# Nanobody variants against Paenibacillus sporulation protein Cse60

Target, Cse60: MEVSRLKTKVRLLAHYQEGLLENEINEFLGGLELNGGEIIDIKYSSAVCLDKNSKSNDGTLELYSALVIYQIQKK

Starting nanobody binder (both chains are numbered sequentially): QVQLAESGGGLVQPGGSLRLSCSASGGTDSLLQMGWYRQAPGKQRELVASIFLVGNGFTNYADSVKGRFTISRDNVEKRVYLEMNNLKPEDTAVYYCNAADKYDQYWGQGTQVTVSS

Backbone model:
Amino acid sequence: MEVSRLKTKVRLLAHYQEGLLENEINEFLGGLELNGGEIIDIKYSSAVCLDKNSKSNDGTLELYSALVIYQIQKK
Amino acid sequence: QVQLAESGGGLVQPGGSLRLSCSASGGTDSLLQMGWYRQAPGKQRELVASIFLVGNGFTNYADSVKGRFTISRDNVEKRVYLEMNNLKPEDTAVYYCNAADKYDQYWGQGTQVTVSS
Repeated sequence: MEVSRLKTKVRLLAHYQEGLLENEINEFLGGLELNGGEIIDIKYSSAVCLDKNSKSNDGTLELYSALVIYQIQKK
Repeated sequence: QVQLAESGGGLVQPGGSLRLSCSASGGTDSLLQMGWYRQAPGKQRELVASIFLVGNGFTNYADSVKGRFTISRDNVEKRVYLEMNNLKPEDTAVYYCNAADKYDQYWGQGTQVTVSS
């Protein structure tokens, strides 16, 4: 109904700890609600690589990322 | 053990600017990202900005500061900076330097930023 008055945007978020990503997603969603925006989708992804300088037990790093797709009303 | 030292806080009028600095020392080769959090009275600590120390230096910003604050890094000195412009009373908080490796986070003692007319 109001489709022509909506603008679709994306926000890319990434952290090396999953909890940090979760917290930032929640902070973004809270701010979006306050500004009258609406979520369309969240695309989650993680990637693993070897890291010789890591203190990890298995010598790996994992990058956690999210692409948040949302709409705001045009003014 | 990673230790973080902040500097640069203070009292500033609305519309003013401050630059925060944080130095990391002690076992810093495993650090993957650094950043700034802030906590205002009665509120939970929130991320202000972060920057990766590996890769292309990806940055995250809270929406409330985007366009006004800029995070940058000095990988040689293991420092990060937060340039804060067009400061507002809502930016008043204790600002904490944060660093993270794969499993752990490290925190500075915090520096007070007060934006008041």

All structures and binding effects were computed rather than measured, and could be mistaken.

## 1. F52Y+Y106F

The model output for F52Y+Y106F was greatly impaired binding. In the starting design, binder F52 in CDR2 packed against target A14, H15, Y16 and L63, while Y106 in CDR3 made no stable contact. The variant had no reliable pose, and the effects of its two mutations could not be separated. The starting design remained the working design.

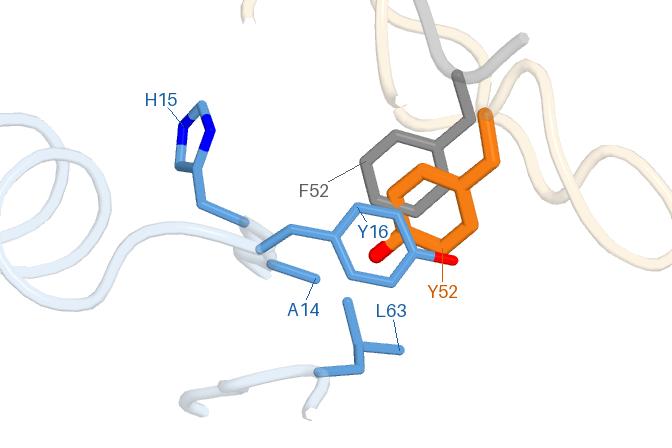
F52Y beside target A14, H15, Y16 and L63, with the old side chain gray, the new one orange and target residues blue. The close-ups each come from a single predicted structure, whose polar contacts are dashed; the text counts only contacts that most of the models share.

## 2. L32I

L32I was expected to lower affinity sharply and was dropped. Binder L32 in CDR1 had rested against target Y16 and L61, but the variant could not be placed with confidence. Isoleucine is equally hydrophobic and branches closer to the backbone, so shape probably mattered here.

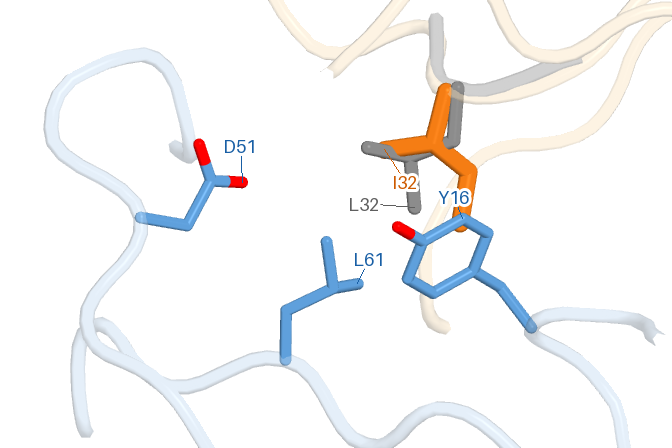
L32I with target Y16, D51 and L61.

## 3. A100I

A100I improved predicted affinity. In CDR3, alanine had only grazed target Q17 and L20. Isoleucine packed against both and against Y16, and binder Q33 also gained packing on Y16. The larger hydrophobic side chain probably filled space that alanine left open. This variant became the working design.

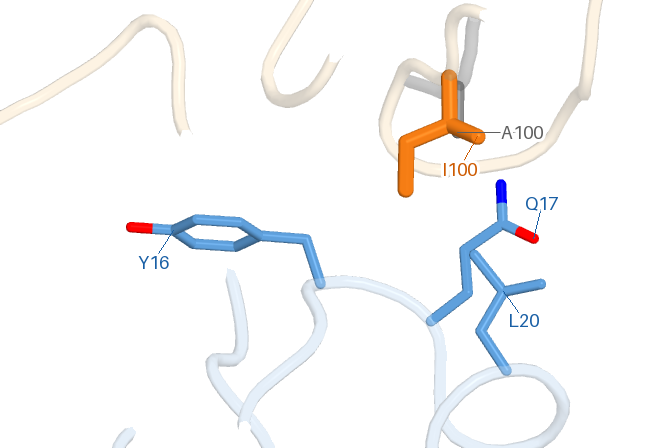
A100I with target Y16, Q17 and L20.

## 4. I100K

With I100K, modelled binding weakened greatly. No dependable pose emerged to replace the packing of isoleucine on target Y16, Q17 and L20. A charged, flexible side chain was probably ill suited to this uncharged patch, and I100 was retained.

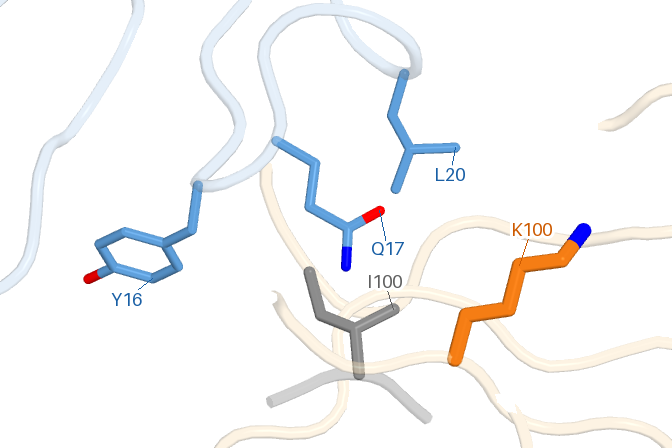
I100K with target Y16, Q17 and L20.

## 5. Q33E

With Q33E in CDR1, the complex was predicted to form more readily. Glutamate kept glutamine's hydrogen bonds to target H15 and the Y16 backbone, kept its packing on Y16, and added packing on H15. A carboxylate of the same reach may be a stronger hydrogen-bond acceptor, particularly if the histidine carries some positive charge. E33 joined the working design.

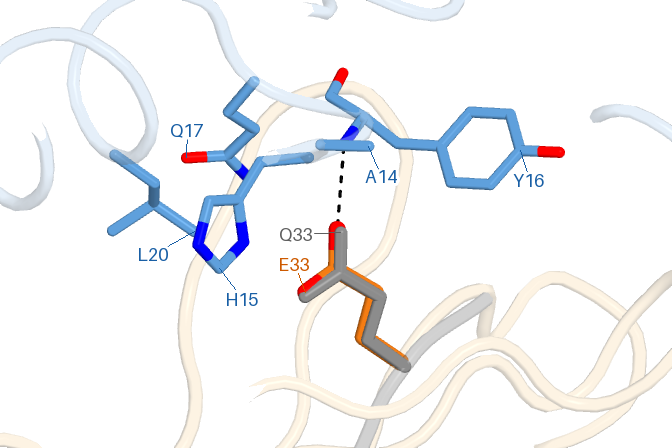
Q33E with target A14, H15, Y16, Q17 and L20.

## 6. V54R+Q105N

The model indicated improved binding for V54R+Q105N. In CDR2, arginine preserved valine's packing on target Y16 and added a salt bridge to target D51. In CDR3, N105 formed a hydrogen bond to target Q17, where glutamine had only brushed Q17 and L20. Binder N60 lost its packing on target E24. Either new polar contact could have produced the gain, and both mutations were carried forward.

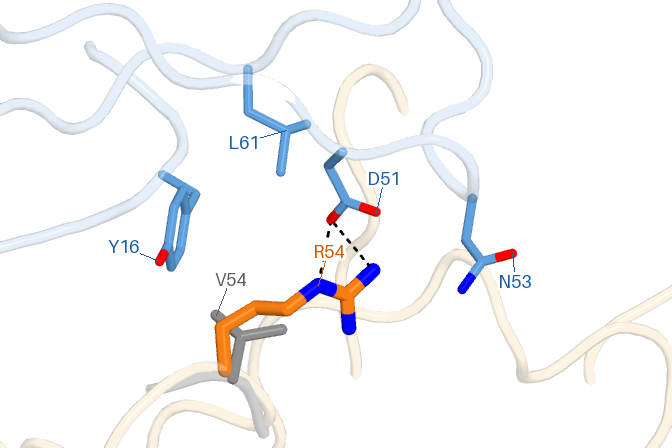
V54R with target Y16, D51, N53 and L61.

## 7. E33S

E33S was expected to lower affinity. Serine made no stable contact, apparently being too short for glutamate's hydrogen bonds and packing at target H15 and Y16. Elsewhere, the binder lost packing on target N53 and K55 and gained contacts with N57 and D58, which evidently did not compensate. E33 was kept.

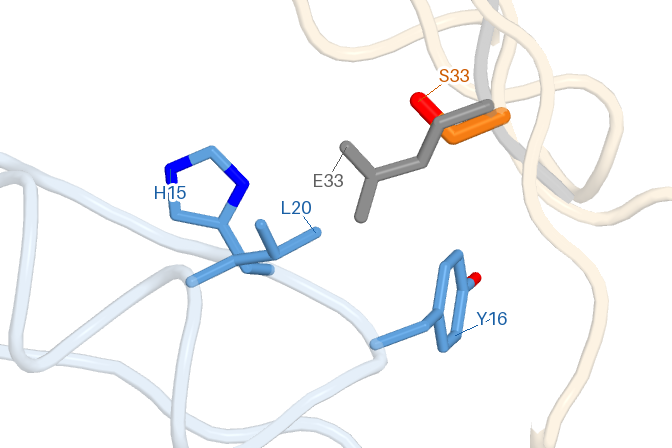
E33S with target H15, Y16 and L20.

## 8. R54Y

Predicted affinity worsened after R54Y. Arginine's salt bridge to target D51 and its packing on Y16 gave way to a marginal contact with N53. Binder D101 also lost its salt bridge to target K55, although binder K102 gained one to D58. The result suggested that a long, positive side chain suited this site better than an aromatic ring, and R54 stayed.

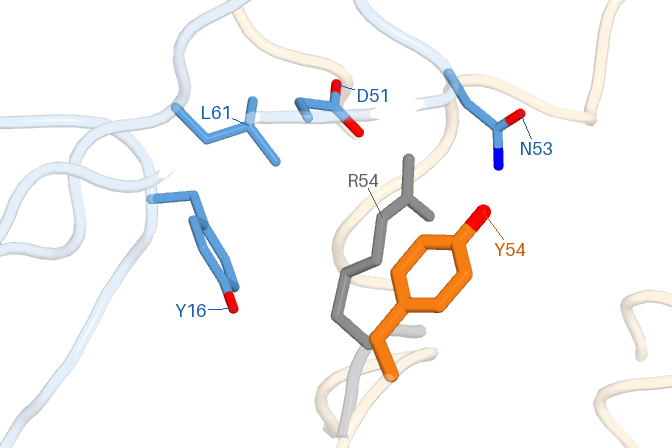
R54Y with target Y16, D51, N53 and L61.

## 9. D29N

With D29N in CDR1, computed binding held about steady. Asparagine lay against target N53 just as aspartate had, suggesting that the negative charge contributed little. The working design was unchanged.

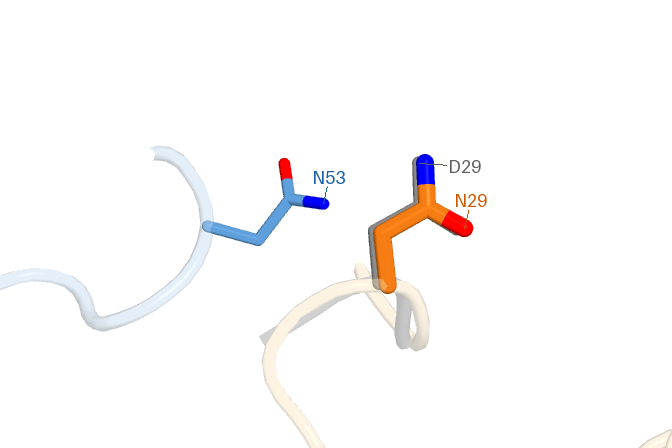
D29N with target N53.

## 10. E33H

With E33H, the complex was predicted to form far less readily. Histidine kept the hydrogen bond and packing at target H15 but lost both interactions with Y16. Binder F52 lost contact with H15, and framework residues L47 and N60 lost theirs with target E24 and the A14 backbone, although new hydrogen bonds to target R11 and Q17 appeared. The ring probably disturbed the surrounding fit, and the mutation was rejected.

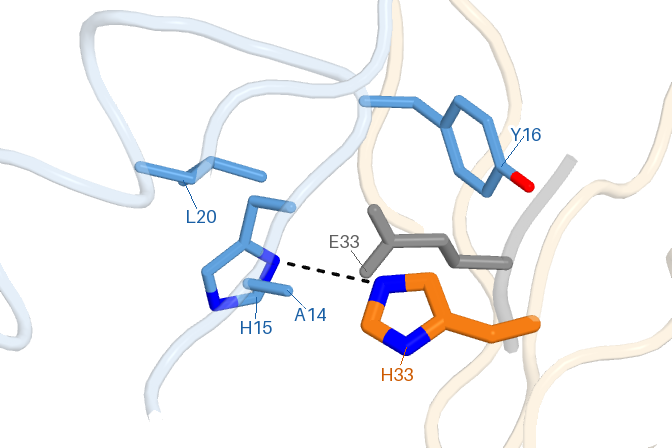
E33H with target A14, H15, Y16 and L20.

## 11. D101E

The model output for D101E in CDR3 was essentially unaltered binding. Glutamate retained the backbone hydrogen bond to target Q17, along with the packing and salt bridge at K55. Binder D104 lost its bonds to those same residues with no evident penalty. Either acid appeared adequate at position 101, and D101 remained.

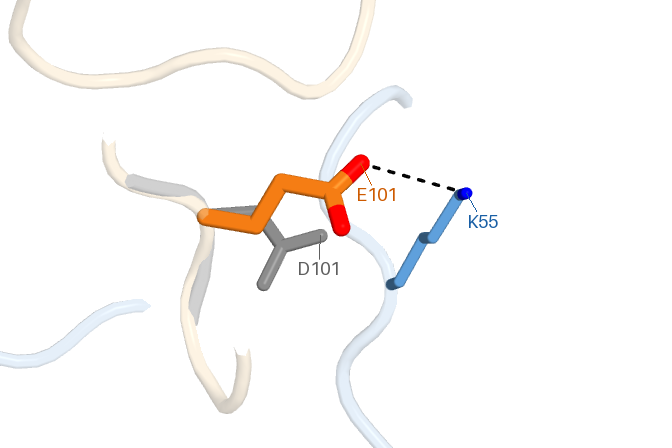
D101E with target K55.

## 12. L32W+I100L

L32W+I100L was expected to reduce affinity substantially and was not adopted. W32 kept leucine's contacts with target Y16 and L61, extended to N57 and T60, and formed a hydrogen bond to D51. L100 touched only target Q17, whereas I100 had also reached L20, and binder E33 lost its packing on Y16. Crowding by tryptophan and looser packing by leucine were both plausible causes, but this variant could not distinguish them.

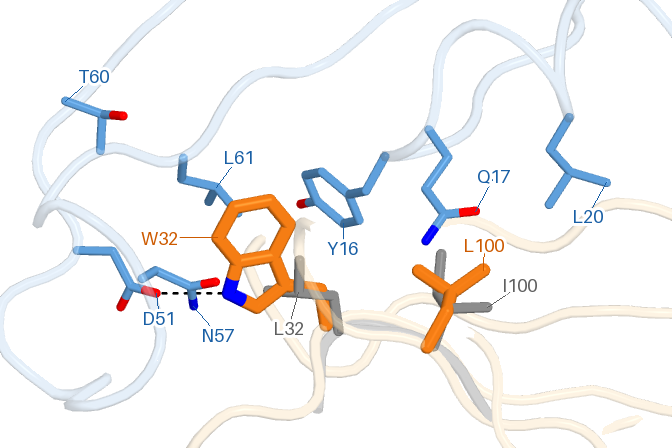
L32W+I100L with target Y16, Q17, L20, D51, N57, T60 and L61.

## 13. E33W

Predicted affinity fell steeply with E33W. The variant lacked a trustworthy pose, so its contacts could not be assessed. Tryptophan was probably too bulky for glutamate's place beside target H15 and Y16, and it could not accept the same hydrogen bonds. E33 was again retained.

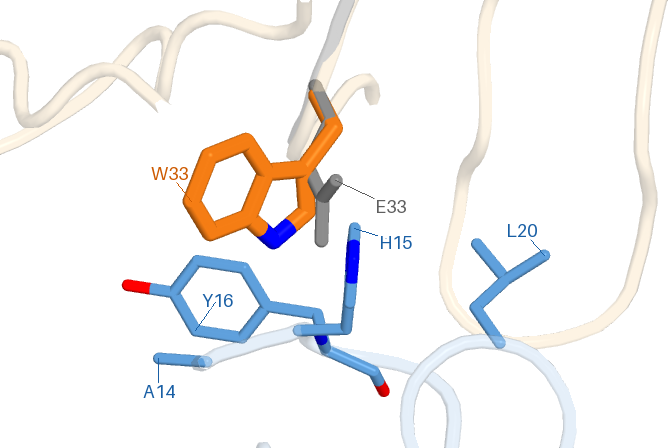
E33W laid onto the working design's pose, with target A14, H15, Y16 and L20.

## 14. L32F+K102N

With L32F+K102N, modelled binding weakened markedly. Binder L32 had packed on target Y16 and L61, while K102 in CDR3 had packed on S56 and L61 and hydrogen-bonded to the T60 backbone. Both mutations thus altered neighbors of target L61, but no convincing pose was obtained and the loss could not be assigned to either. Neither was kept.

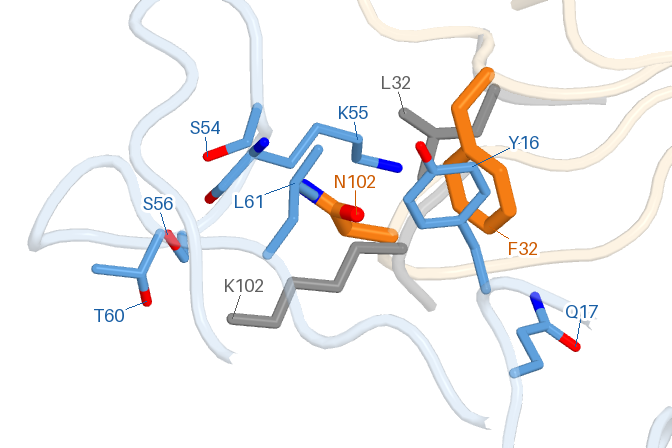
L32F+K102N laid onto the working design's pose, with target Y16, Q17, S54, K55, S56, T60 and L61.

## 15. D29E

With D29E, the complex was predicted to form about as readily. The longer glutamate only skimmed target N53, against which aspartate had packed. Together with D29N, this suggested that the contact was peripheral. The working design kept D29.

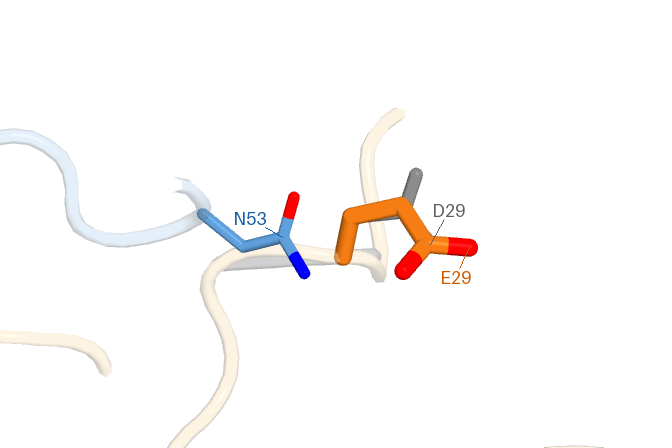
D29E with target N53.

## 16. F52S

The model indicated impaired binding for F52S. Phenylalanine had covered target A14, H15, Y16 and L63, whereas serine made only slight contact with Y16. Binder F58 lost target L12 and picked up Y16 and L63, perhaps partly filling the vacated space. F52 was retained.

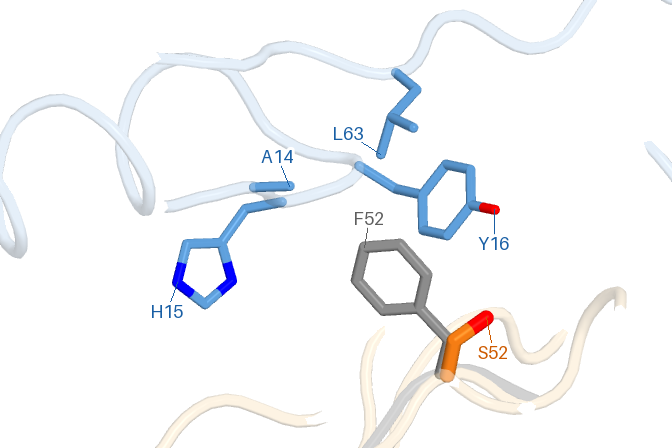
F52S with target A14, H15, Y16 and L63.

## 17. L32F

L32F alone was expected to lower affinity sharply and was discarded. Phenylalanine kept the contacts with target Y16 and L61 and added S54 and N57. Other binder residues gained packing too, but S30 and D101 lost their contacts with target K55, including the D101 salt bridge. The larger ring may have displaced this target loop. This mutation could therefore have accounted for the loss in variant 14, leaving the effect of K102N unresolved.

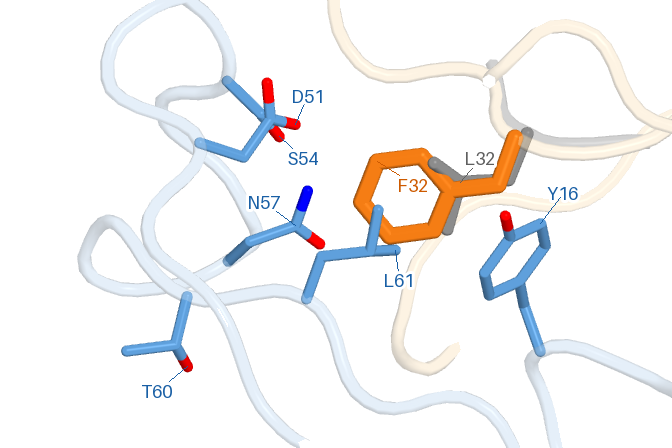
L32F with target Y16, D51, S54, N57, T60 and L61.

## 18. F52I+I100A

Predicted affinity worsened with F52I+I100A. I52 packed on target A14 and Y16 but no longer reached H15 or L63. A100 made only glancing contact with target Q17 and L20, while binder F58 gained packing on L13. The reversal of the earlier A100I gain might alone have explained the decline, so the cost of F52I was uncertain. The working design was unchanged.

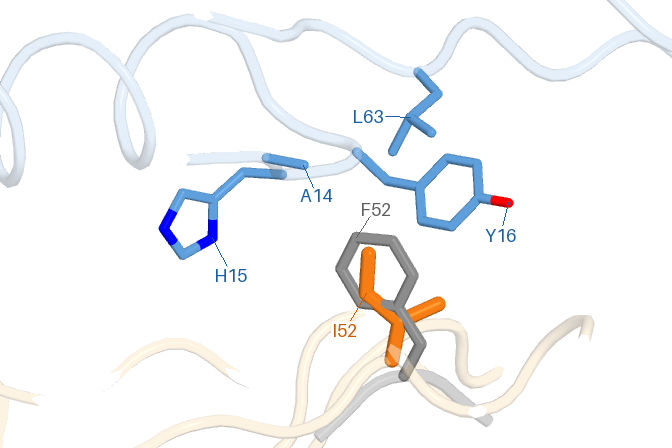
F52I with target A14, H15, Y16 and L63.

## 19. F52Y

With F52Y alone, computed binding weakened greatly. Tyrosine still packed on target A14, Y16 and L63 and added a hydrogen bond to the A14 backbone, but lost H15. Binder N60 lost its own hydrogen bond to that backbone, and F58 lost its packing on target L12 and A14. The added hydroxyl probably disrupted these neighbors, which could also have explained variant 1. The mutation was not adopted.

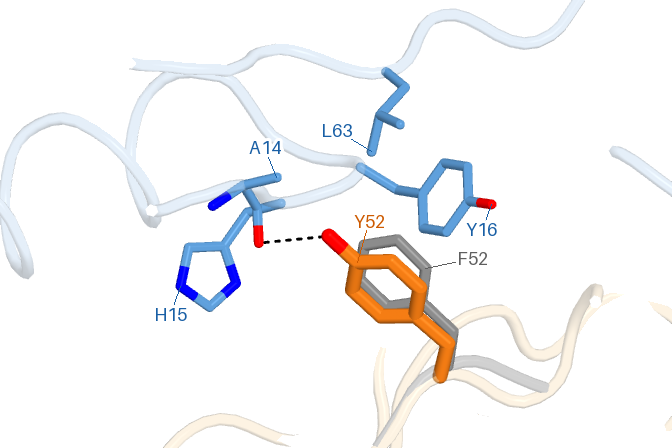
F52Y with target A14, H15, Y16 and L63.

## Final design and what the predictions favored

The best design was variant 6, carrying Q33E+V54R+A100I+Q105N. Its predicted binding was far better than that of the starting design, and its interface was modelled with moderate confidence.

Final sequence: QVQLAESGGGLVQPGGSLRLSCSASGGTDSLLEMGWYRQAPGKQRELVASIFLRGNGFTNYADSVKGRFTISRDNVEKRVYLEMNNLKPEDTAVYYCNAIDKYDNYWGQGTQVTVSS

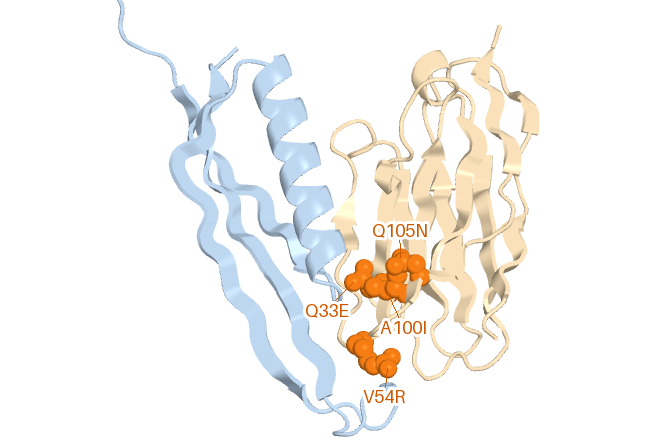
The final complex, with the target pale blue, the binder pale orange and side chains that differ from the start as orange spheres.

The predictions favored a close fit around target A14 to Q17, with Y16 at its center. Binder position 32 did best with leucine against target Y16 and L61, and position 52 with phenylalanine against A14, H15, Y16 and L63. Position 33 favored glutamate, ahead of glutamine, for hydrogen bonding to H15 and the Y16 backbone. Position 100 favored hydrophobic isoleucine against Q17 and L20.

Around this core, the model favored binder R54 facing target D51 and N105 bonding to Q17, although these were gained only as a pair. Either acid served at binder position 101 opposite target K55, and position 29 tolerated aspartate, asparagine or glutamate. Binder F58, N60, Y61 and D63 contacted the target strand from R11 to A14, but were never varied.

The predictions argued against isoleucine or aromatic residues at binder position 32, serine or rings at 33, serine or tyrosine at 52, tyrosine at 54, and lysine or alanine at 100. Extra contacts from a larger side chain were no guarantee of better predicted binding, especially when neighboring residues lost theirs.